Side-chain replacements in a minibinder against a Fusobacterium POTRA domain-containing protein

The target was a POTRA domain-containing protein from Fusobacterium.

Target sequence: DNLIRNQNFSMPKNNEDNGQKNLILNVNSIVLEGNTIFEDFQIDAILRKYIGKNKNIYALINELENKYIERGYVTTKVGLNTEKSDFENGNISLFVLEGKIDKVFYDGKENKFKTFITFPQRENNILNIRDLDQGIDNLGDNSKMDIKASDKNEY

Starting binder sequence: MTPEEIERVFKKAMEAFKELLKENPDKPVIMYQNIGGKLVKLKRIPGVSDEESIRITEEKFREAVDILKKELEEEENQ

In silico complex, binder last:
């Protein structure tokens, strides 16, 4: 069941590897937009840790993304809205892009029939590795699959 | 923090929350606000109007403000 190892994902993702990214400030408020997957109490457990003095906002972003990844939402991205944030006063605005399946390629070509079998319900379908695993089992062949997810914020 | 500062934070946070609701029609909105060391959550409540979300949120936020003011009074008496 190591489906994701043999699949390519094409999504605009922050590929910062071991470059140190720190944004440390005193945080007075946090706004989160675009989350539809998690209930408030799940997000609350993370966000409350980042209110107060000397908080690293990139650590917050990484923790939020990891929560999505742990639940199979491997193409979800969390970002900092710099236009809506007021860093001097510690008012931070974050957004979530809950990636939706855009295009699926089978051996380099789109295939509507295989796509229907793999992902039978595509409306508002946020990419989830568990759904993918089931879809590959349903398809039952050895096609090389490439999945592209939307980078648009679709609430 | 003084009672006057607490009231200013309360009012500014409610204004910000109202603006977030206007800017994000029919979308989930949640805001976490620190006031005097206490964490207050402001969110769009599913299934009700934005007017009702504001009313409910303001009521709960006022309760937190009242508790904080009472704690400040106790500290002054020591």
């Amino acid at each position: 069941d190591n489906l994701i190892r043999n699949q390519n994902f094409s999504m605009p993702k922050n590929n910062e590897d071991n470059g140190q990214k720190n944004l440390i400030l005193n945080v007075n408020s946090i706004v989160l937009e675009g989350n539809t997957i998690f209930e408030d109490f799940q997000i609350d457990a993370i966000l409350r840790k980042y209110i107060g003095k000397n908080k690293n906002i990139y650590a917050l972003i990484n923790e939020l993304e990891n929560k999505y990844i742990e639940r199979g939402y491997v193409t979800t991205k969390v970002g900092l809205n710099t236009e809506k944030s007021d860093f001097e006063n510690g008012n931070i605005s974050l957004f979530v892009l809950e990636g939706k399946i855009d295009k699926v390629f089978y051996d380099g070509k789109e295939n509507k029939f295989k796509t229907f079998i793999t992902f039978p319900q595509r409306e508002n379908n946020i990419l989830n590795i568990r759904d993918l695993d089931q879809g590959i089992d349903n398809l039952g062949d050895n096609s090389k699959m490439d999945i592209k997810a939307s980078d648009k914020n679709e609430y | 923090m003084t009672p006057e500062e607490i009231e200013r934070v309360f009012k500014k946070a409610m204004e910000a929350f109202k603006e977030l609701l206007k800017e994000n029609p029919d979308k989930p909105v949640i805001m976490y606000q620190n006031i005097g060391g206490k964490l207050v959550k402001l969110k769009r409540i599913p299934g009700v109007s934005d007017e009702e979300s504001i009313r409910i949120t303001e009521e709960k936020f006022r309760e937190a403000v009242d508790i904080l003011k009472k704690e400040l009074e106790e500290e002054e008496n020591q």

All structures and binding outcomes described here were predicted by computation, and none was measured in an assay.

1. In the first round, the Q33->I variant was predicted to lose much affinity for the target. Q33, in the binder's first strand, had only grazed the target's N28 and S29, yet with isoleucine no reliable complex could be modelled. Such light contact did not explain so large a loss.

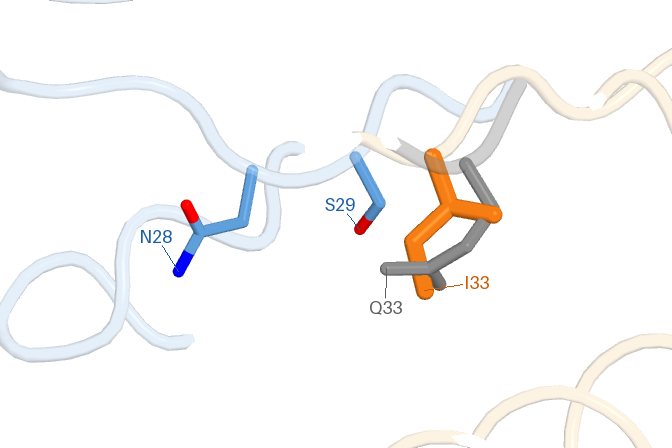
Q33->I beside target N28 and S29, with the old side chain in gray, the new one in orange and target residues in blue. The close-ups each come from a single predicted structure, whose polar contacts are dashed; the discussion ignores those that don't recur across predictions.

2. Predicted binding by the P28->F variant trailed that of the best design so far, still the starting sequence. The binder's loop proline had rested against target T36, whereas the phenylalanine variant found no dependable placement. Proline restricts the backbone, so its removal may have loosened the loop leading into the first strand.

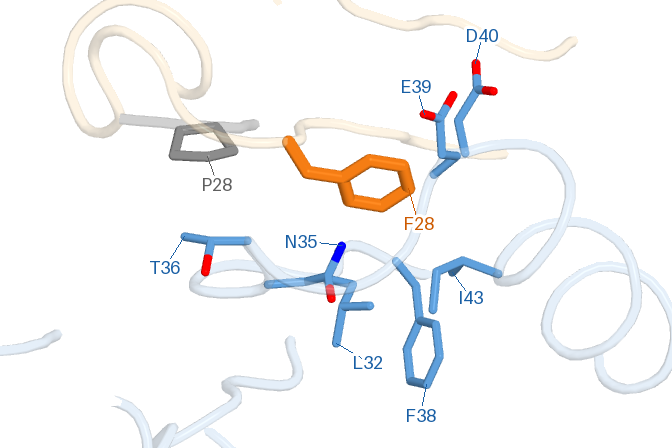
P28->F among target residues including N35, T36 and D40.

3. The Q33->S variant showed greatly reduced modelled binding. Serine kept the position polar but shortened it, and the complex was again uncertain. Polarity alone apparently could not stand in for glutamine beside target N28 and S29.

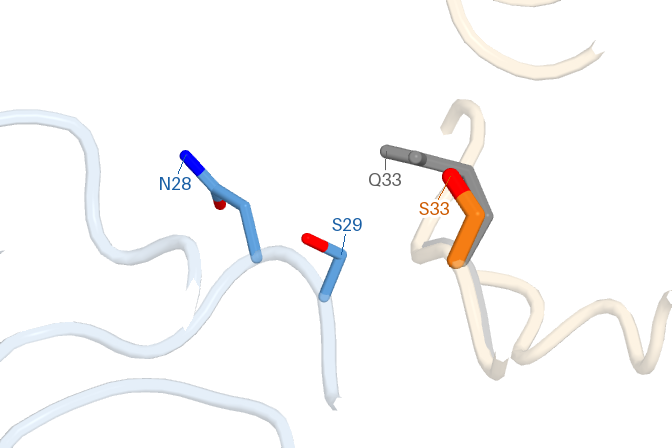
Q33->S laid onto the earlier design's pose, with target N28 and S29.

4. Following P28->T, the binder was expected to bind the target less tightly. Threonine is much closer to proline in size than phenylalanine is, but it too gave no trustworthy pose. The loss of the ring that had met target T36 therefore seemed a likelier cause than excess bulk.

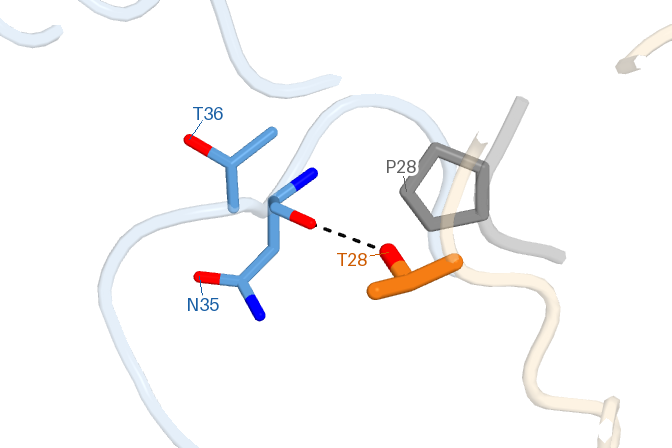
P28->T near target N35 and T36.

5. The Q33->T variant was predicted to lose a great deal of affinity. Threonine is polar and generally suits strands, yet the binder could not be placed with confidence. Like isoleucine and serine, it lacked the long amide side chain that had reached toward target N28.

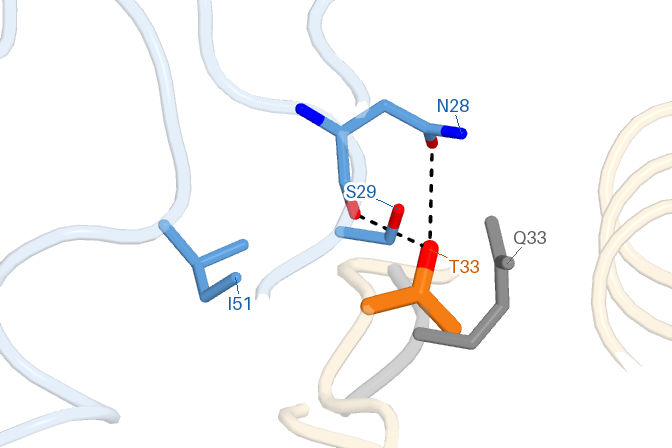
Q33->T with target N28, S29 and I51.

6. Computed binding by the K27->F variant fell short of that of the best design so far. The binder's loop lysine had lain against target Y155. An aromatic ring might in principle stack there, but no convincing complex emerged, suggesting that lysine's flexibility or positive charge suited the site better.

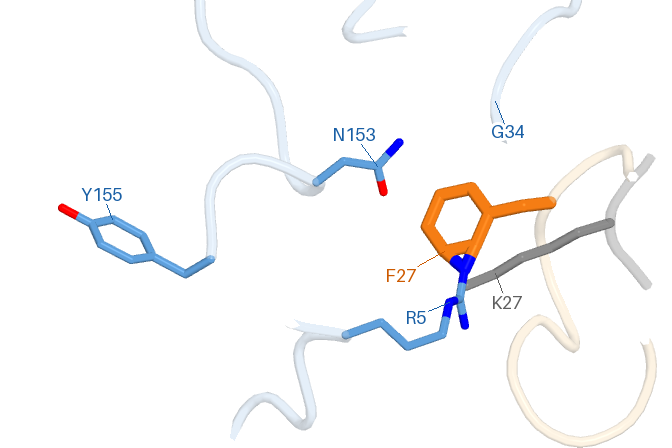
K27->F near target G34, N153 and Y155.

7. The Y32->Q variant showed sharply reduced predicted binding. In the binder's first strand, Y32 had paired its backbone with target I30, packed against the helical residues D44 and L47, and hydrogen-bonded to both the side chain and backbone of D44. Glutamine left the pose unresolved. It can form hydrogen bonds, but probably could not replace the broad ring that linked strand pairing to helix packing.

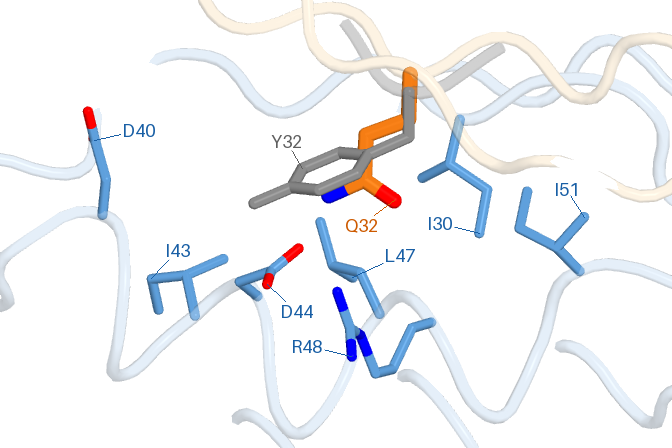
Y32->Q laid onto the earlier design's pose, with target residues including I30, D44 and L47.

8. After P28->V, the binder was expected to hold the target less tightly. Valine offered a compact nonpolar group in place of the proline against target T36, but produced no reliable arrangement. This again pointed to proline's backbone geometry, which a hydrophobic side chain cannot supply.

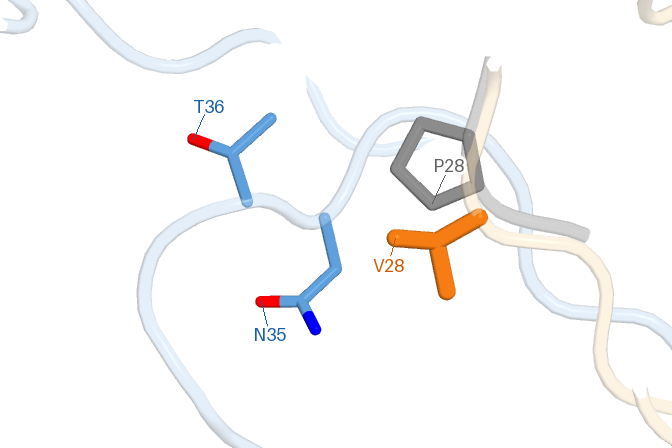
P28->V beside target N35 and T36.

9. The Q33->G variant was predicted to lose much of its affinity. Glycine removed the side chain near target N28 and S29, and the binding mode became indeterminate. Added flexibility may have contributed, but the feature shared by all the replacements here was the absence of glutamine.

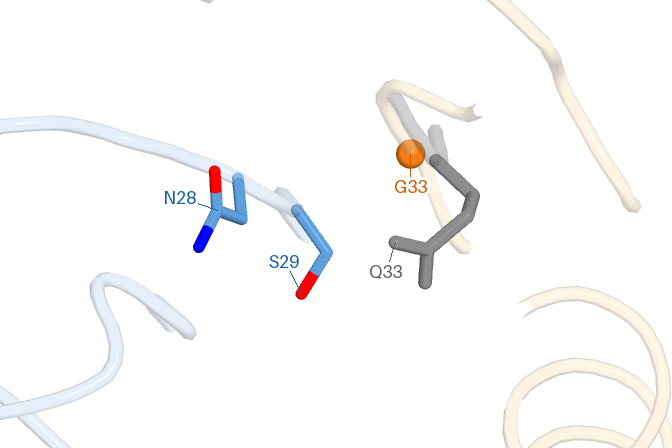
Q33->G laid onto the earlier design's pose, with target N28 and S29.

10. Modelled binding by the K43->I variant lagged far behind that of the best design so far. K43, in the binder's second strand, had packed against target D40 and formed a salt bridge with it. Isoleucine cannot pair with a carboxylate, which plausibly explains why no credible pose remained.

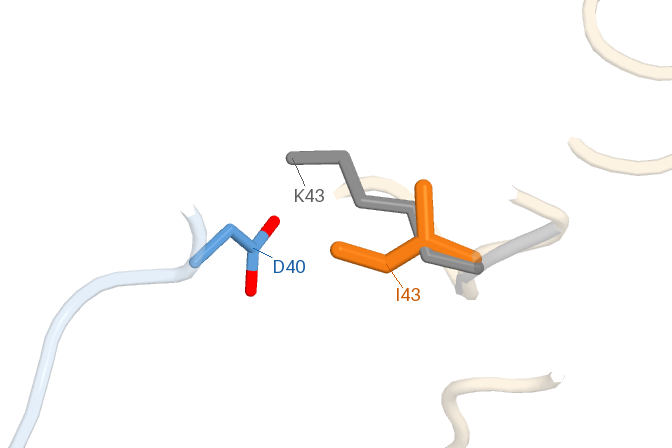
K43->I laid onto the earlier design's pose, with target D40.

11. The P46->K variant showed improved predicted binding and became the best design so far. Neither proline nor lysine at this binder loop position touched the target consistently, so the contacts did not account for the gain. Extra positive charge may have complemented the acidic target surface. The replacement was carried forward.

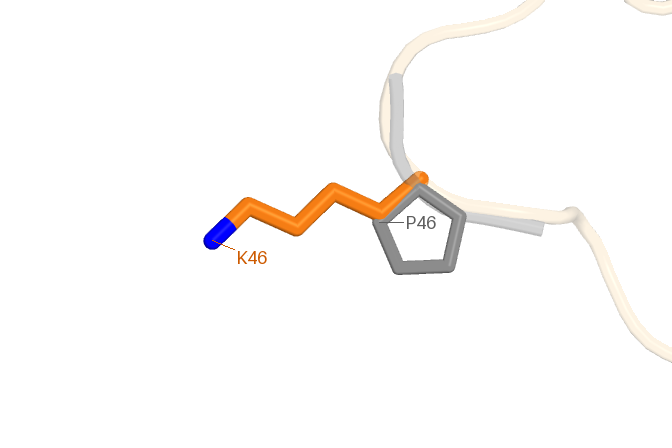
P46->K, with no target residue close enough to be drawn.

12. Following K43->L, the binder was expected to bind far less tightly than the design carrying K46. Leucine, like isoleucine, gave up the salt bridge to target D40 and yielded no dependable complex. That differently shaped hydrocarbons fared alike suggested that the charge was what mattered.

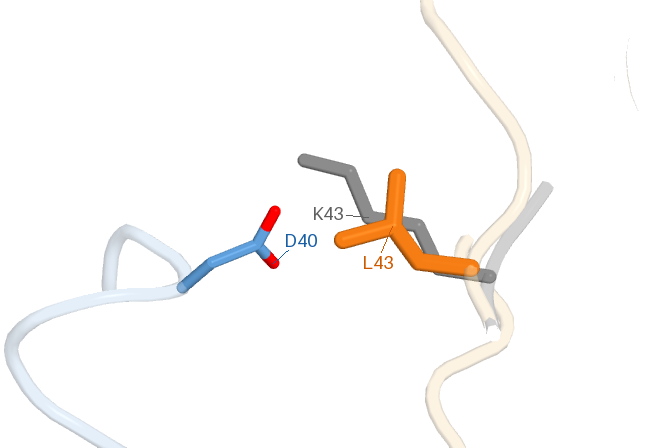
K43->L opposite target D40.

13. The L39->V variant was predicted to gain substantial affinity, and it was kept alongside K46. In the binder's second strand, valine preserved leucine's packing against target R48 and I51, while its backbone gained a hydrogen bond to R48. Binder Q33 now hydrogen-bonded to target N28, and binder K41 formed a salt bridge with target D40, although it also came near the like-charged R48. The shorter, strand-favoring side chain may have let the binder's strands settle closer to the target.

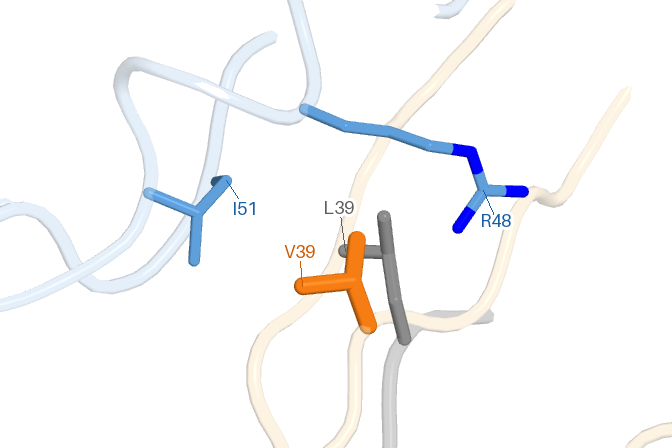
L39->V against target R48 and I51.

14. Predicted binding by the L68->V variant resembled that of the best design so far. This position in the binder's second helix made no lasting contact with the target before or after, consistent with the neutral result. L68 was retained.

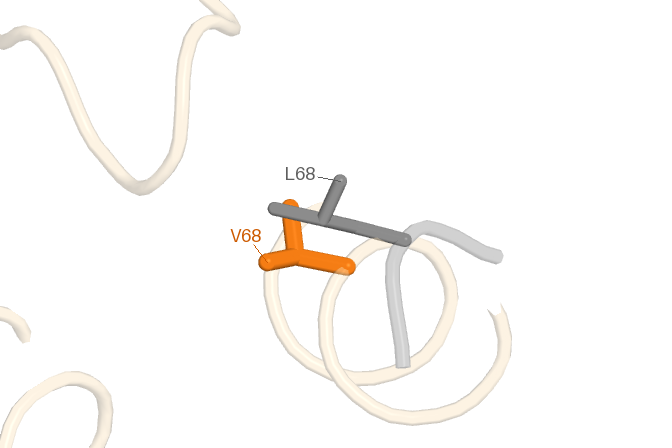
L68->V, with no target residue near enough to be drawn.

15. The N34->L variant showed essentially unchanged modelled binding and was not adopted. Both residues, in the binder's first strand, made a backbone hydrogen bond with target N28 and packed against N28 and I51. The position appeared to work through backbone pairing and a side chain of moderate size, whether polar or not.

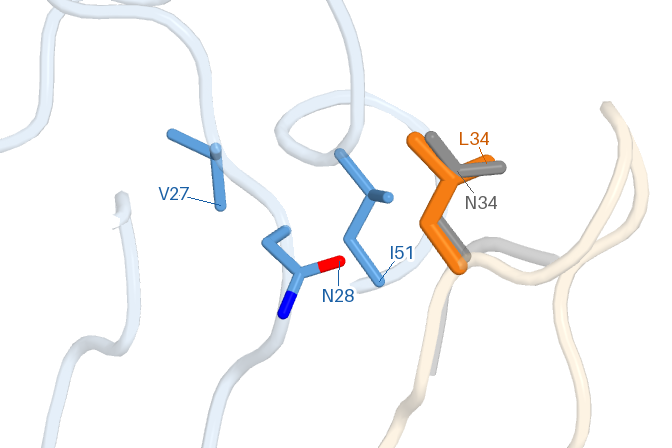
N34->L with target V27, N28 and I51.

16. With K41->E, the binder was expected to bind much less tightly. In the best design so far, this second-strand lysine formed salt bridges with target D40 and D44 and packed against D44. Glutamate instead put a negative charge beside both aspartates. The resulting repulsion presumably outweighed any relief from removing a positive charge near target R48.

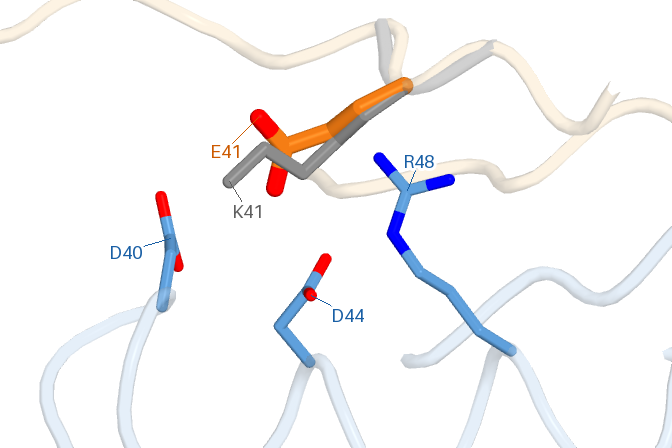
K41->E near target D40, D44 and R48.

17. The P28->M variant was predicted to lose considerable affinity. Methionine lay against target N35 and D40 instead of T36, while binder I30 lost its packing on target L32 and binder K41 its packing on target D44. The disturbance thus spread to both strands, in keeping with the inference that proline held the loop in a useful shape.

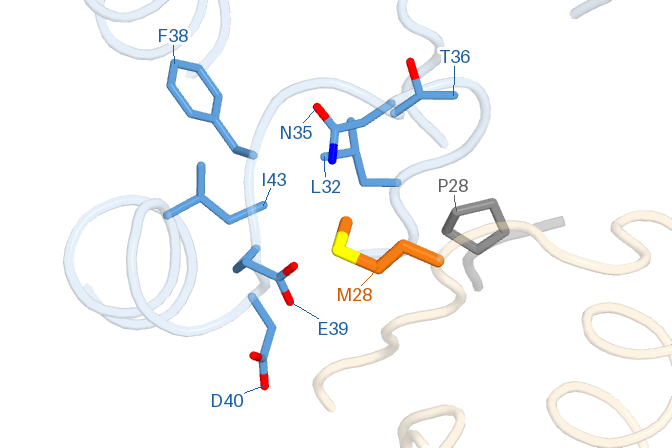
P28->M among target residues including L32, N35, T36 and D40.

18. Computed binding by the D26->K variant surpassed that of the best design so far, and the replacement was kept. The aspartate in this binder loop had made no persistent contact, whereas lysine packed against target Y155. Neighboring K27 gained packing on target E33 and G34 and a salt bridge with E33, although binder E23 lost its salt bridge with target K84. Reversing the charge may have helped the loop approach E33.

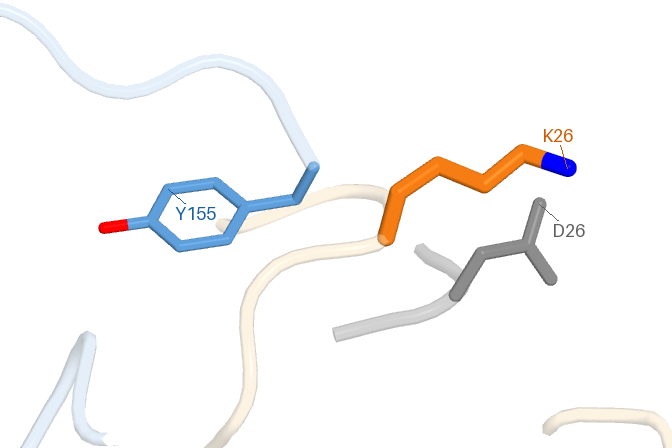
D26->K beside target Y155.

The best design overall combined P46->K + L39->V + D26->K. It had a confidently modelled interface and was predicted to bind far better than the starting design.

Final binder sequence: MTPEEIERVFKKAMEAFKELLKENPKKPVIMYQNIGGKVVKLKRIKGVSDEESIRITEEKFREAVDILKKELEEEENQ

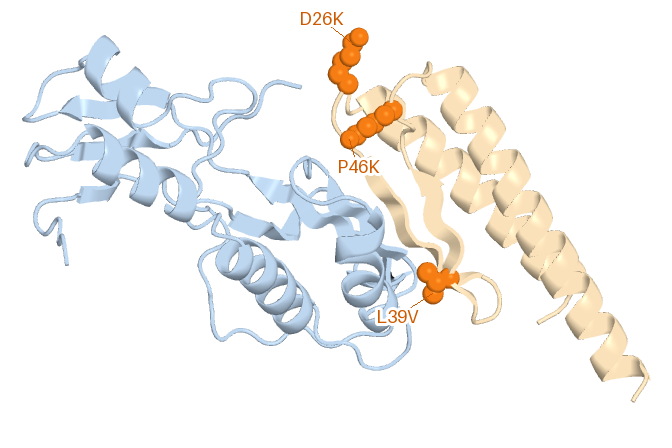
The whole final complex, with the target in pale blue, the binder in pale orange and the side chains that differ from the start as orange spheres.

For this target, the predictions favored a binder strand whose positions 30, 32 and 34 paired through the backbone with target L32, I30 and N28. Along that strand they favored tyrosine at 32, covering target D44, L47, R48 and I51, and glutamine at 33, hydrogen-bonding to target N28, while 34 accepted asparagine or leucine. Binder L20 and M31 lay against target V31, and binder I30 against target L32 and D40, but these positions were never varied. In the second strand, the compact valine was preferred to leucine at 39, facing target R48 and I51.

Around this core, the predictions favored positive charge: binder K41 and K43 at the target's D40 and D44, K27 at target E33, and K26 against target Y155. Binder K46 also reached a salt bridge with target E39 in the final model. Proline was preferred at binder position 28, where it finally packed against target N35 and Y155 and made a backbone hydrogen bond with target G34. The changes to avoid, by these predictions, were acidic or purely hydrophobic side chains facing the target's aspartates, an aromatic ring at binder position 27, and the loss of the binder's P28, Y32 or Q33.